# Point mutations in a minibinder against a bacterial SpoVG family protein

The starting design is a 74-residue minibinder that lays its second helix across the strands of its target, a bacterial SpoVG family protein.

Target sequence: MSKGNGEVMSVTILPNTKSSPQGKLADAEVIFGAASGPLNGLRLIGFAVWERRDGGRNVTFPARQYSVNGERRSFALLRPANGDASVQDAIRQSILDAYSRFEAAS

Starting binder sequence: EVNTYEFQDKVTKDLKTIAKDAELKFYEKDGKYRVVVVTDSGNRYVAEFDDYDDASSYYEFMSMELEDLLEELQ

Structure prediction before any mutation:
């Protein structure tokens, strides 16, 4: 069911202009729009777009870091509320689409 | 000195030919950040980064990649 009122979110692509790390295409940020209610005007930073040698791409989510016995661990900050990991796919695809548009315009 | 593409290729080859399981680790050593895969074949692969945020993000990326690879082996 589409709301149709204003934008839920938009994506800002921050391309990796360095020669390293190899395969890191960009950082990304999500800006929440008018259709996102209380989130309107807020920004979530820390996404990244990674590419494999075969050209496949994926998106990493912002995460909180902690350390256990000198070994760093992470905990994603944007998680499924009800255990359904597929709910993250929409944001992942939005970020991938945004990168593709950025790439085409460059 | 191992780039991320070589790291991924070596890990993938090991898991498709010899190993059936792997552990992913992330730690700091000598001012660098390491993403490490240890396979049950006894091999250890290291990707080293200067930037914490890049290493942390790559750790998450590799976590998803290993999950997919290990599921394919089931």
């Amino acid at each position: 069911m589409s709301k149709g009122n204003g934008e839920v979110m938009s994506v800002t692509i921050l391309p990796n202009t360095k020669s390293s790390p190899q395969g890191k295409l960009a950082d990304a940020e999500v800006i929440f729009g008018a259709a996102s209610g209380p989130l309107n005007g807020l920004r979530l930073i820390g996404f990244a777009v990674w590419e494999r040698r075969d050209g496949g791409r994926n998106v990493t989510f912002p995460a909180r870091q902690y350390s256990v016995n000198g070994e760093r661990r992470s905990f994603a900050l944007l998680r499924p509320a009800n255990g359904d990991a597929s709910v993250q796919d929409a944001i992942r695809q939005s970020i991938l689409d945004a990168y593709s548009r950025f790439e085409a315009a460059s | 000195e191992v780039n991320t593409y070589e790291f991924q290729d070596k890990v993938t080859k090991d898991l498709k030919t010899i190993a059936k399981d792997a552990e992913l680790k992330f730690y700091e050593k000598d001012g660098k950040y390491r993403v490490v895969v240890v396979t049950d074949s006894g091999n250890r692969y290291v990707a080293e980064f200067d930037d914490y945020d890049d290493a942390s993000s790559y750790y998450e990326f590799m976590s998803m990649e290993l999950e997919d690879l290990l599921e394919e082996l089931q």

From that helix, binder Ser57, Tyr58 and Phe61 gather around target Trp50, and Glu65 forms a salt bridge with target Arg52. The binder's first helix meets the target loops bearing Gln22 and Arg53, while its first strand runs beside target Arg72.

All structures and outcomes here are model predictions, untested by experiment. Each variant is compared with the incumbent, the best design up to that point.

## D9S

D9S leaves predicted binding about the same. Asp9, in the first helix, forms a salt bridge with target Arg53, which serine hardly reaches. This ion pair appears dispensable, and the starting design remains the incumbent.

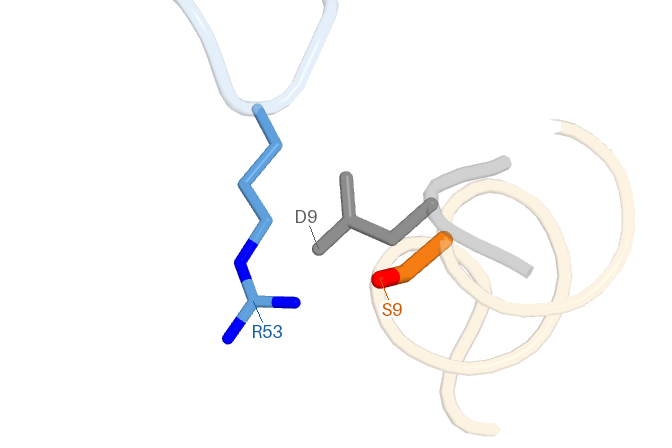
D9S beside target Arg53, with the old side chain gray, the new one orange and target residues blue. Throughout, dashed lines are the polar contacts of just the one model drawn; the discussion ignores those that don't recur across predictions.

## E60D

With E60D, the modelled interface improves. Glu60, in the second helix, rests against target Thr60 and hydrogen-bonds to Ser74; the shorter aspartate bonds to both Ser74 and Gln65. Binder Ser56 switches from target Gln65 to Arg72, while binder Asp54 trades its salt bridge with target Lys24 for a hydrogen bond to Ser20. Holding the carboxylate nearer the helix may suit this polar patch. E60D is carried forward.

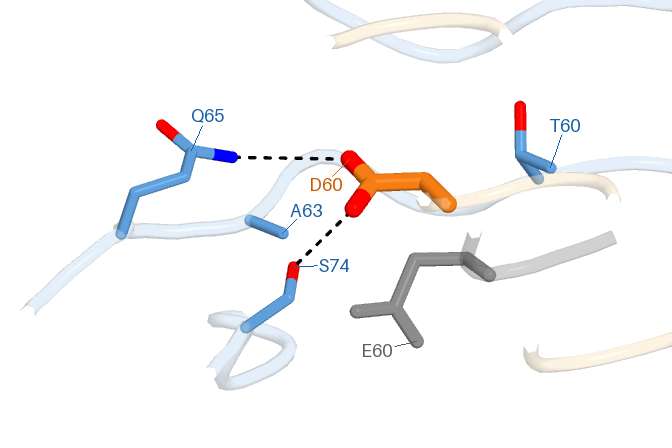
E60D with target Thr60, Ala63, Gln65 and Ser74.

## N3D

N3D is computed to be roughly neutral. In the incumbent, Asn3 of the N-terminal loop only grazes target Gln22. Aspartate also brushes Arg53, but the added charge forms no salt bridge. The mutation is not kept.

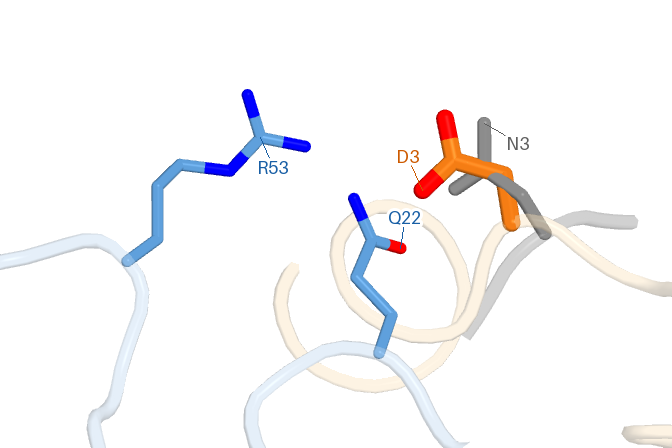
N3D with target Gln22 and Arg53.

## Y5Q

Y5Q is expected to have little effect on affinity. Tyr5, in the first helix, lies against target Gln22, Gly23 and Arg53 and hydrogen-bonds to Glu51. Glutamine gives these up for a hydrogen bond to Gln22, which may partly compensate. The incumbent stands.

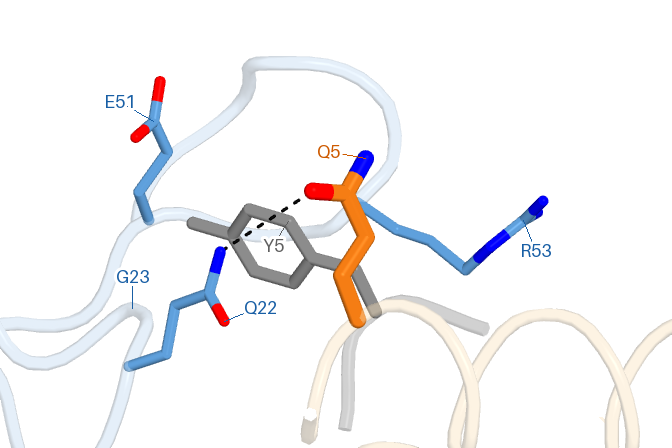
Y5Q with target Gln22, Gly23, Glu51 and Arg53.

## F26M

F26M gives a poorer predicted binder. At this first-strand position, both side chains contact target Arg72. A flat aromatic ring can stack with an arginine's guanidinium group, and flexible methionine probably offers a less suitable surface. Phe26 stays.

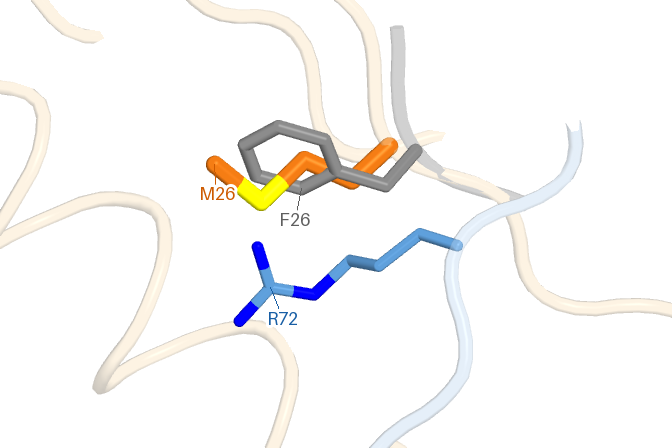
F26M beside target Arg72.

## E65Q

The modelled interface deteriorates with E65Q. Glu65, in the second helix, lies along target Arg52 and forms a salt bridge with it, whereas glutamine makes only marginal contact. Because the two side chains are similar in size, the lost charge is the likely cause. The variant is dropped.

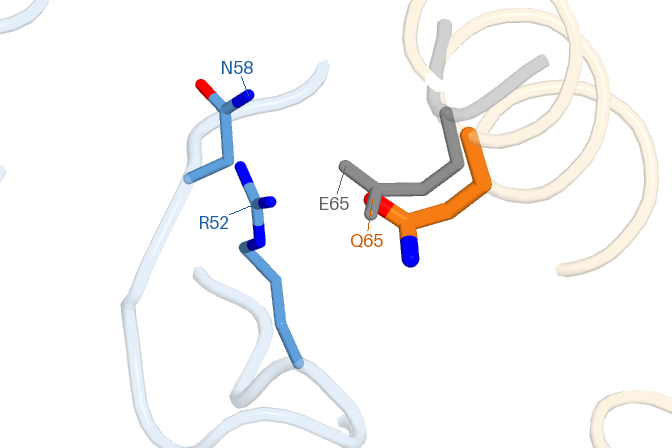
E65Q with target Arg52 and Asn58.

## F61Q

F61Q is predicted to diminish binding. Phe61, in the second helix, sits against target Trp50. Glutamine keeps that contact and adds a hydrogen bond to target Asn58, but the binder shifts on the target and contacts rearrange elsewhere. A polar amide seems an inadequate substitute for a hydrophobic ring beside the indole, and Phe61 is retained.

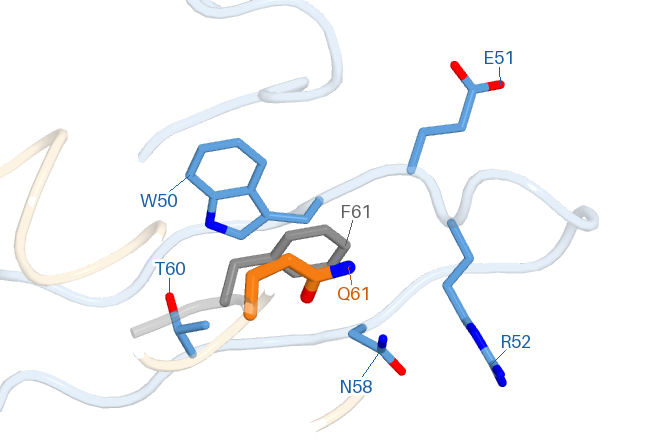
F61Q with target Trp50, Glu51, Arg52, Asn58 and Thr60.

## F26Y

F26Y is computed to be favorable. Tyrosine preserves the aromatic contact with target Arg72, and no hydrogen bond appears for its hydroxyl. Nearby, binder Lys25 gains a salt bridge with target Glu71, and binder Glu23 no longer sits close to that like charge. The benefit may come from a subtle repositioning of the strand. The new incumbent carries E60D+F26Y.

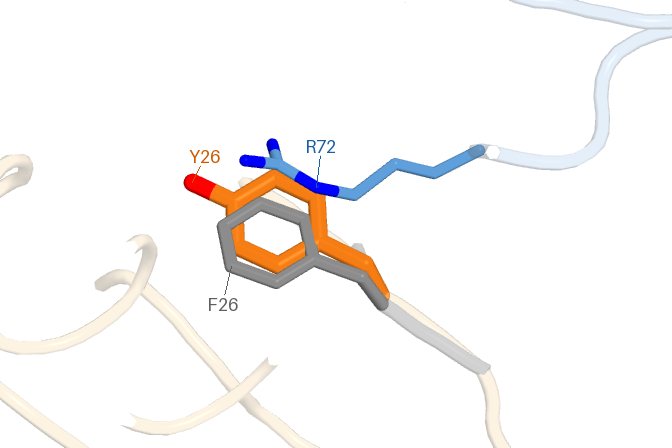
F26Y beside target Arg72.

## Y52R

Y52R is expected to reduce affinity. In the incumbent, Tyr52 of the second helix hydrogen-bonds to target Arg72. The replacement arginine finds no lasting contact, plausibly because it cannot accept that bond and carries the same charge as Arg72. It is not adopted.

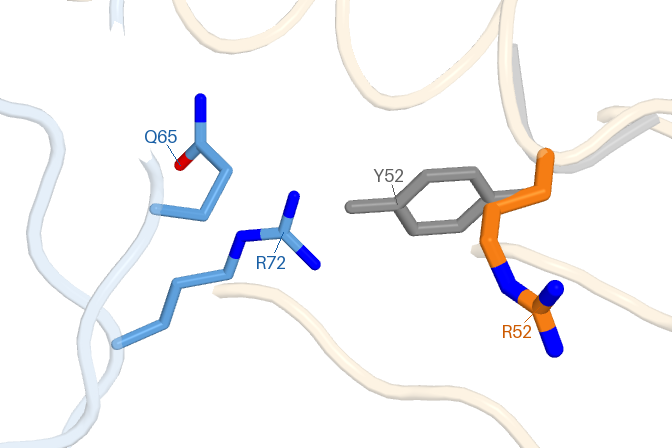
Y52R with target Gln65 and Arg72.

## Y52F

With Y52F, the modelled interface deteriorates sharply. Phenylalanine loses the hydrogen bond and scarcely meets target Arg72, and binder Ser57 loses its close packing with target Trp50. Since only the hydroxyl is removed, that group probably helps seat the helix. Tyr52 stays.

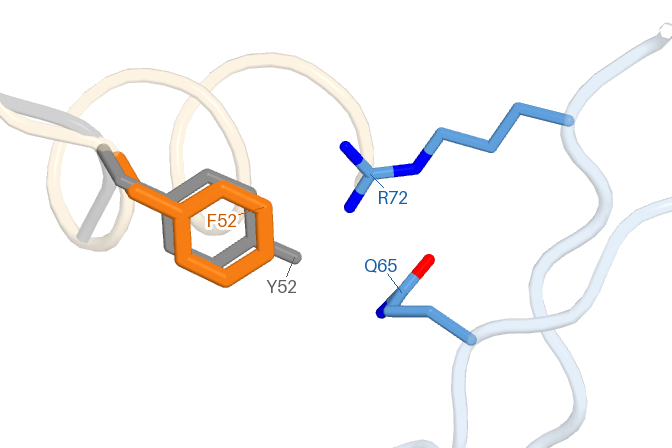
Y52F with target Gln65 and Arg72.

## T4F

T4F is computed to be unfavorable. Thr4, at the start of the first helix, hydrogen-bonds to target Gln22 through both side chain and backbone. Phenylalanine keeps the backbone bond and leans on target Pro21 and Gln22, but binder Tyr5 and Gln8 lose contact with target Gly23 and Arg53, respectively. The added bulk apparently does not repay the lost hydroxyl, so the incumbent is unchanged.

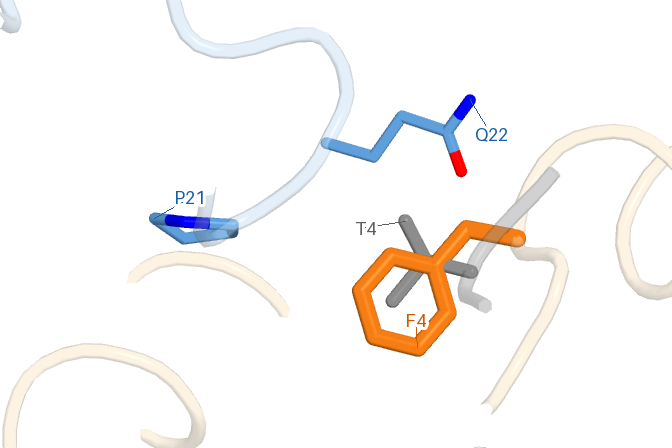
T4F with target Pro21 and Gln22.

## I18N

I18N yields a better predicted binder. Neither residue at this first-helix position makes sustained contact with the target. Elsewhere, binder Tyr52 gains a hydrogen bond to target Gln65, and binder Asp54 returns from target Ser20 to Lys24. However, the Lys25 salt bridge disappears and binder Glu23 again approaches target Glu71. These mixed changes do not clearly explain the gain, which is presumably indirect. The incumbent becomes E60D+F26Y+I18N.

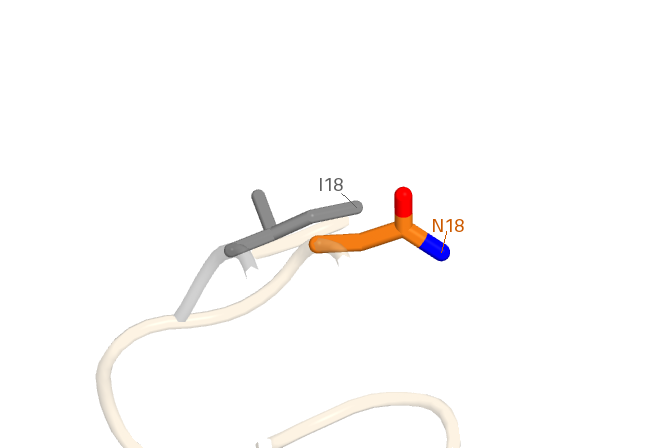
I18N, with no target residue near enough to be drawn.

## Y26I

Y26I is predicted to diminish binding greatly. Isoleucine still touches target Arg72, but the second helix loses polar links: binder Asp54 to target Lys24, Ser56 to Arg72, and Ser57 to Trp50. New packing by binder Tyr59 and Met64 does not compensate. Together with F26M, this suggests that the position needs an aromatic ring, perhaps to orient Arg72. Tyr26 is retained.

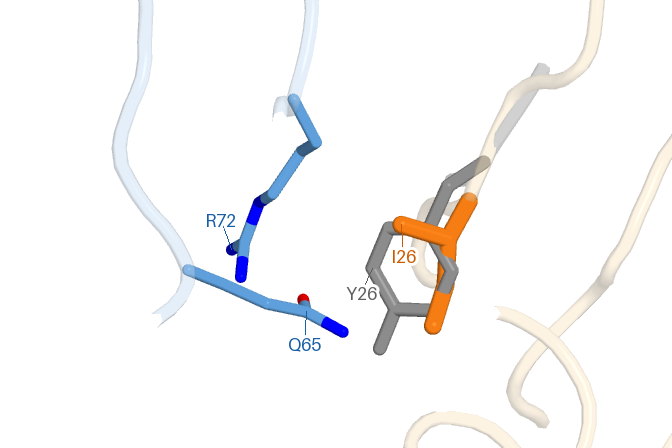
Y26I with target Gln65 and Arg72.

## F49L

F49L makes little difference to the modelled interface. Phe49, in the third strand, rests on target Pro21, and leucine does likewise. An aliphatic side chain seems sufficient against this proline, but offers no advantage and is not kept.

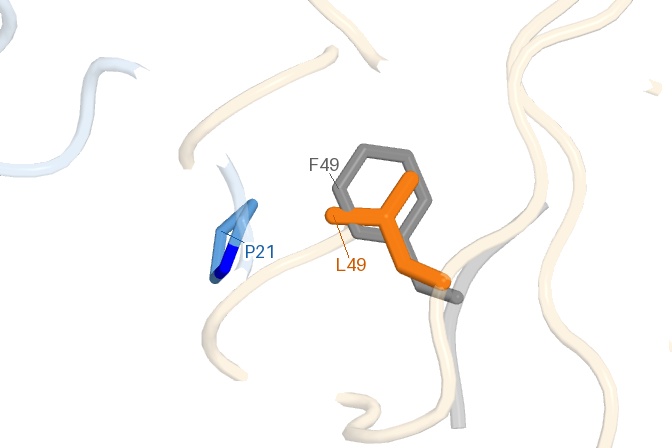
F49L beside target Pro21.

## E23L

Predicted affinity is essentially unchanged by E23L. Leucine removes the like-charge pairing of Glu23, in the first strand, with target Glu71, and makes no stable contact of its own. The repulsion evidently costs little, and the incumbent stands.

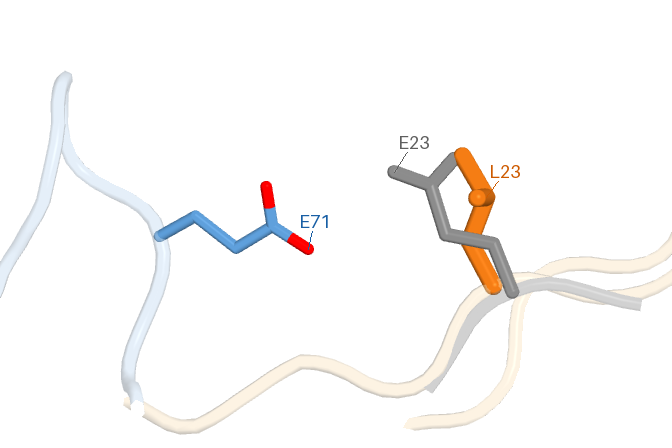
E23L beside target Glu71.

## Q8N

Q8N produces a much poorer predicted binder. Gln8, in the first helix, lies against target Arg53, as does the shorter asparagine. Farther away, binder Tyr52 loses its bond to target Gln65, and binder Asp54 swaps target Lys24 for Ser20. Asparagine's lower helix propensity may contribute, but local contacts do not explain so large an effect. Gln8 stays.

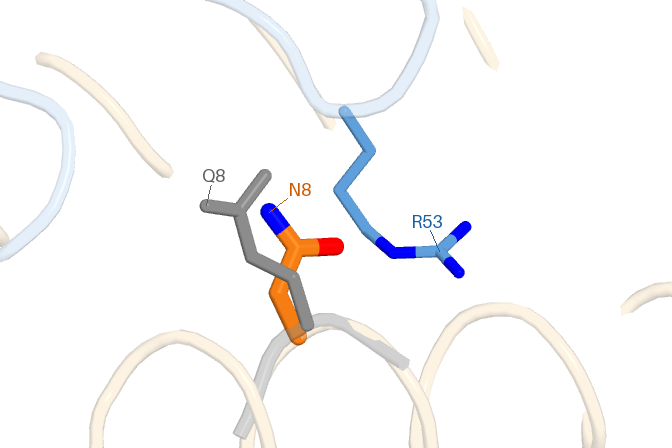
Q8N beside target Arg53.

## E65R

E65R is computed to be strongly unfavorable. Arginine still lies against target Arg52, but like charges replace the salt bridge. Binder Tyr52 and Asp54 also lose their links to target Gln65 and Lys24. Alongside E65Q, this points to a need for negative charge here, and the variant is dropped.

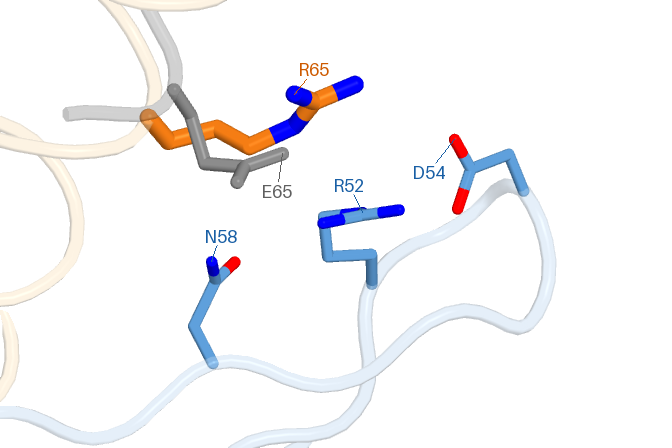
E65R with target Arg52, Asp54 and Asn58.

## The final design

The best design overall carries I18N+F26Y+E60D. It is a far better predicted binder than the starting design, and its interface is modelled with confidence.

Final binder sequence: EVNTYEFQDKVTKDLKTNAKDAELKYYEKDGKYRVVVVTDSGNRYVAEFDDYDDASSYYDFMSMELEDLLEELQ

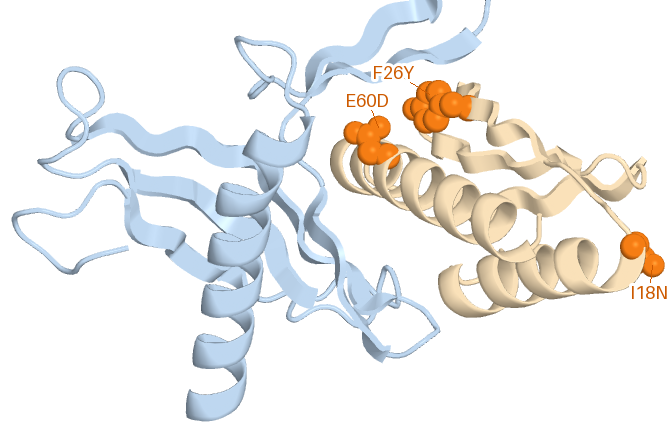
The final complex, with the target pale blue, the binder pale orange and side chains that differ from the start as orange spheres.

## What this target wants from a binder

The predictions favor a helix across the target's strands, with a hydrophobic ring at binder position 61 against target Trp50 and an acid at 65 facing target Arg52. At 60, aspartate is preferred to glutamate beside target Thr60 and Ser74. Around target Arg72, they favor an aromatic at binder position 26, tyrosine ahead of phenylalanine, and a tyrosine at 52 whose hydroxyl can reach target Arg72 and Gln65.

In the first helix, the predictions favor threonine at 4 beside target Gln22, glutamine at 8 beside target Arg53 and, away from the interface, asparagine at 18. Binder positions 3, 5, 9, 23 and 49 each tolerate the substitution tried. The changes to avoid are removing the Tyr52 hydroxyl, losing the ring at 26 or 61, shortening Gln8, putting a bulky ring at 4, and neutralizing or reversing the charge of Glu65.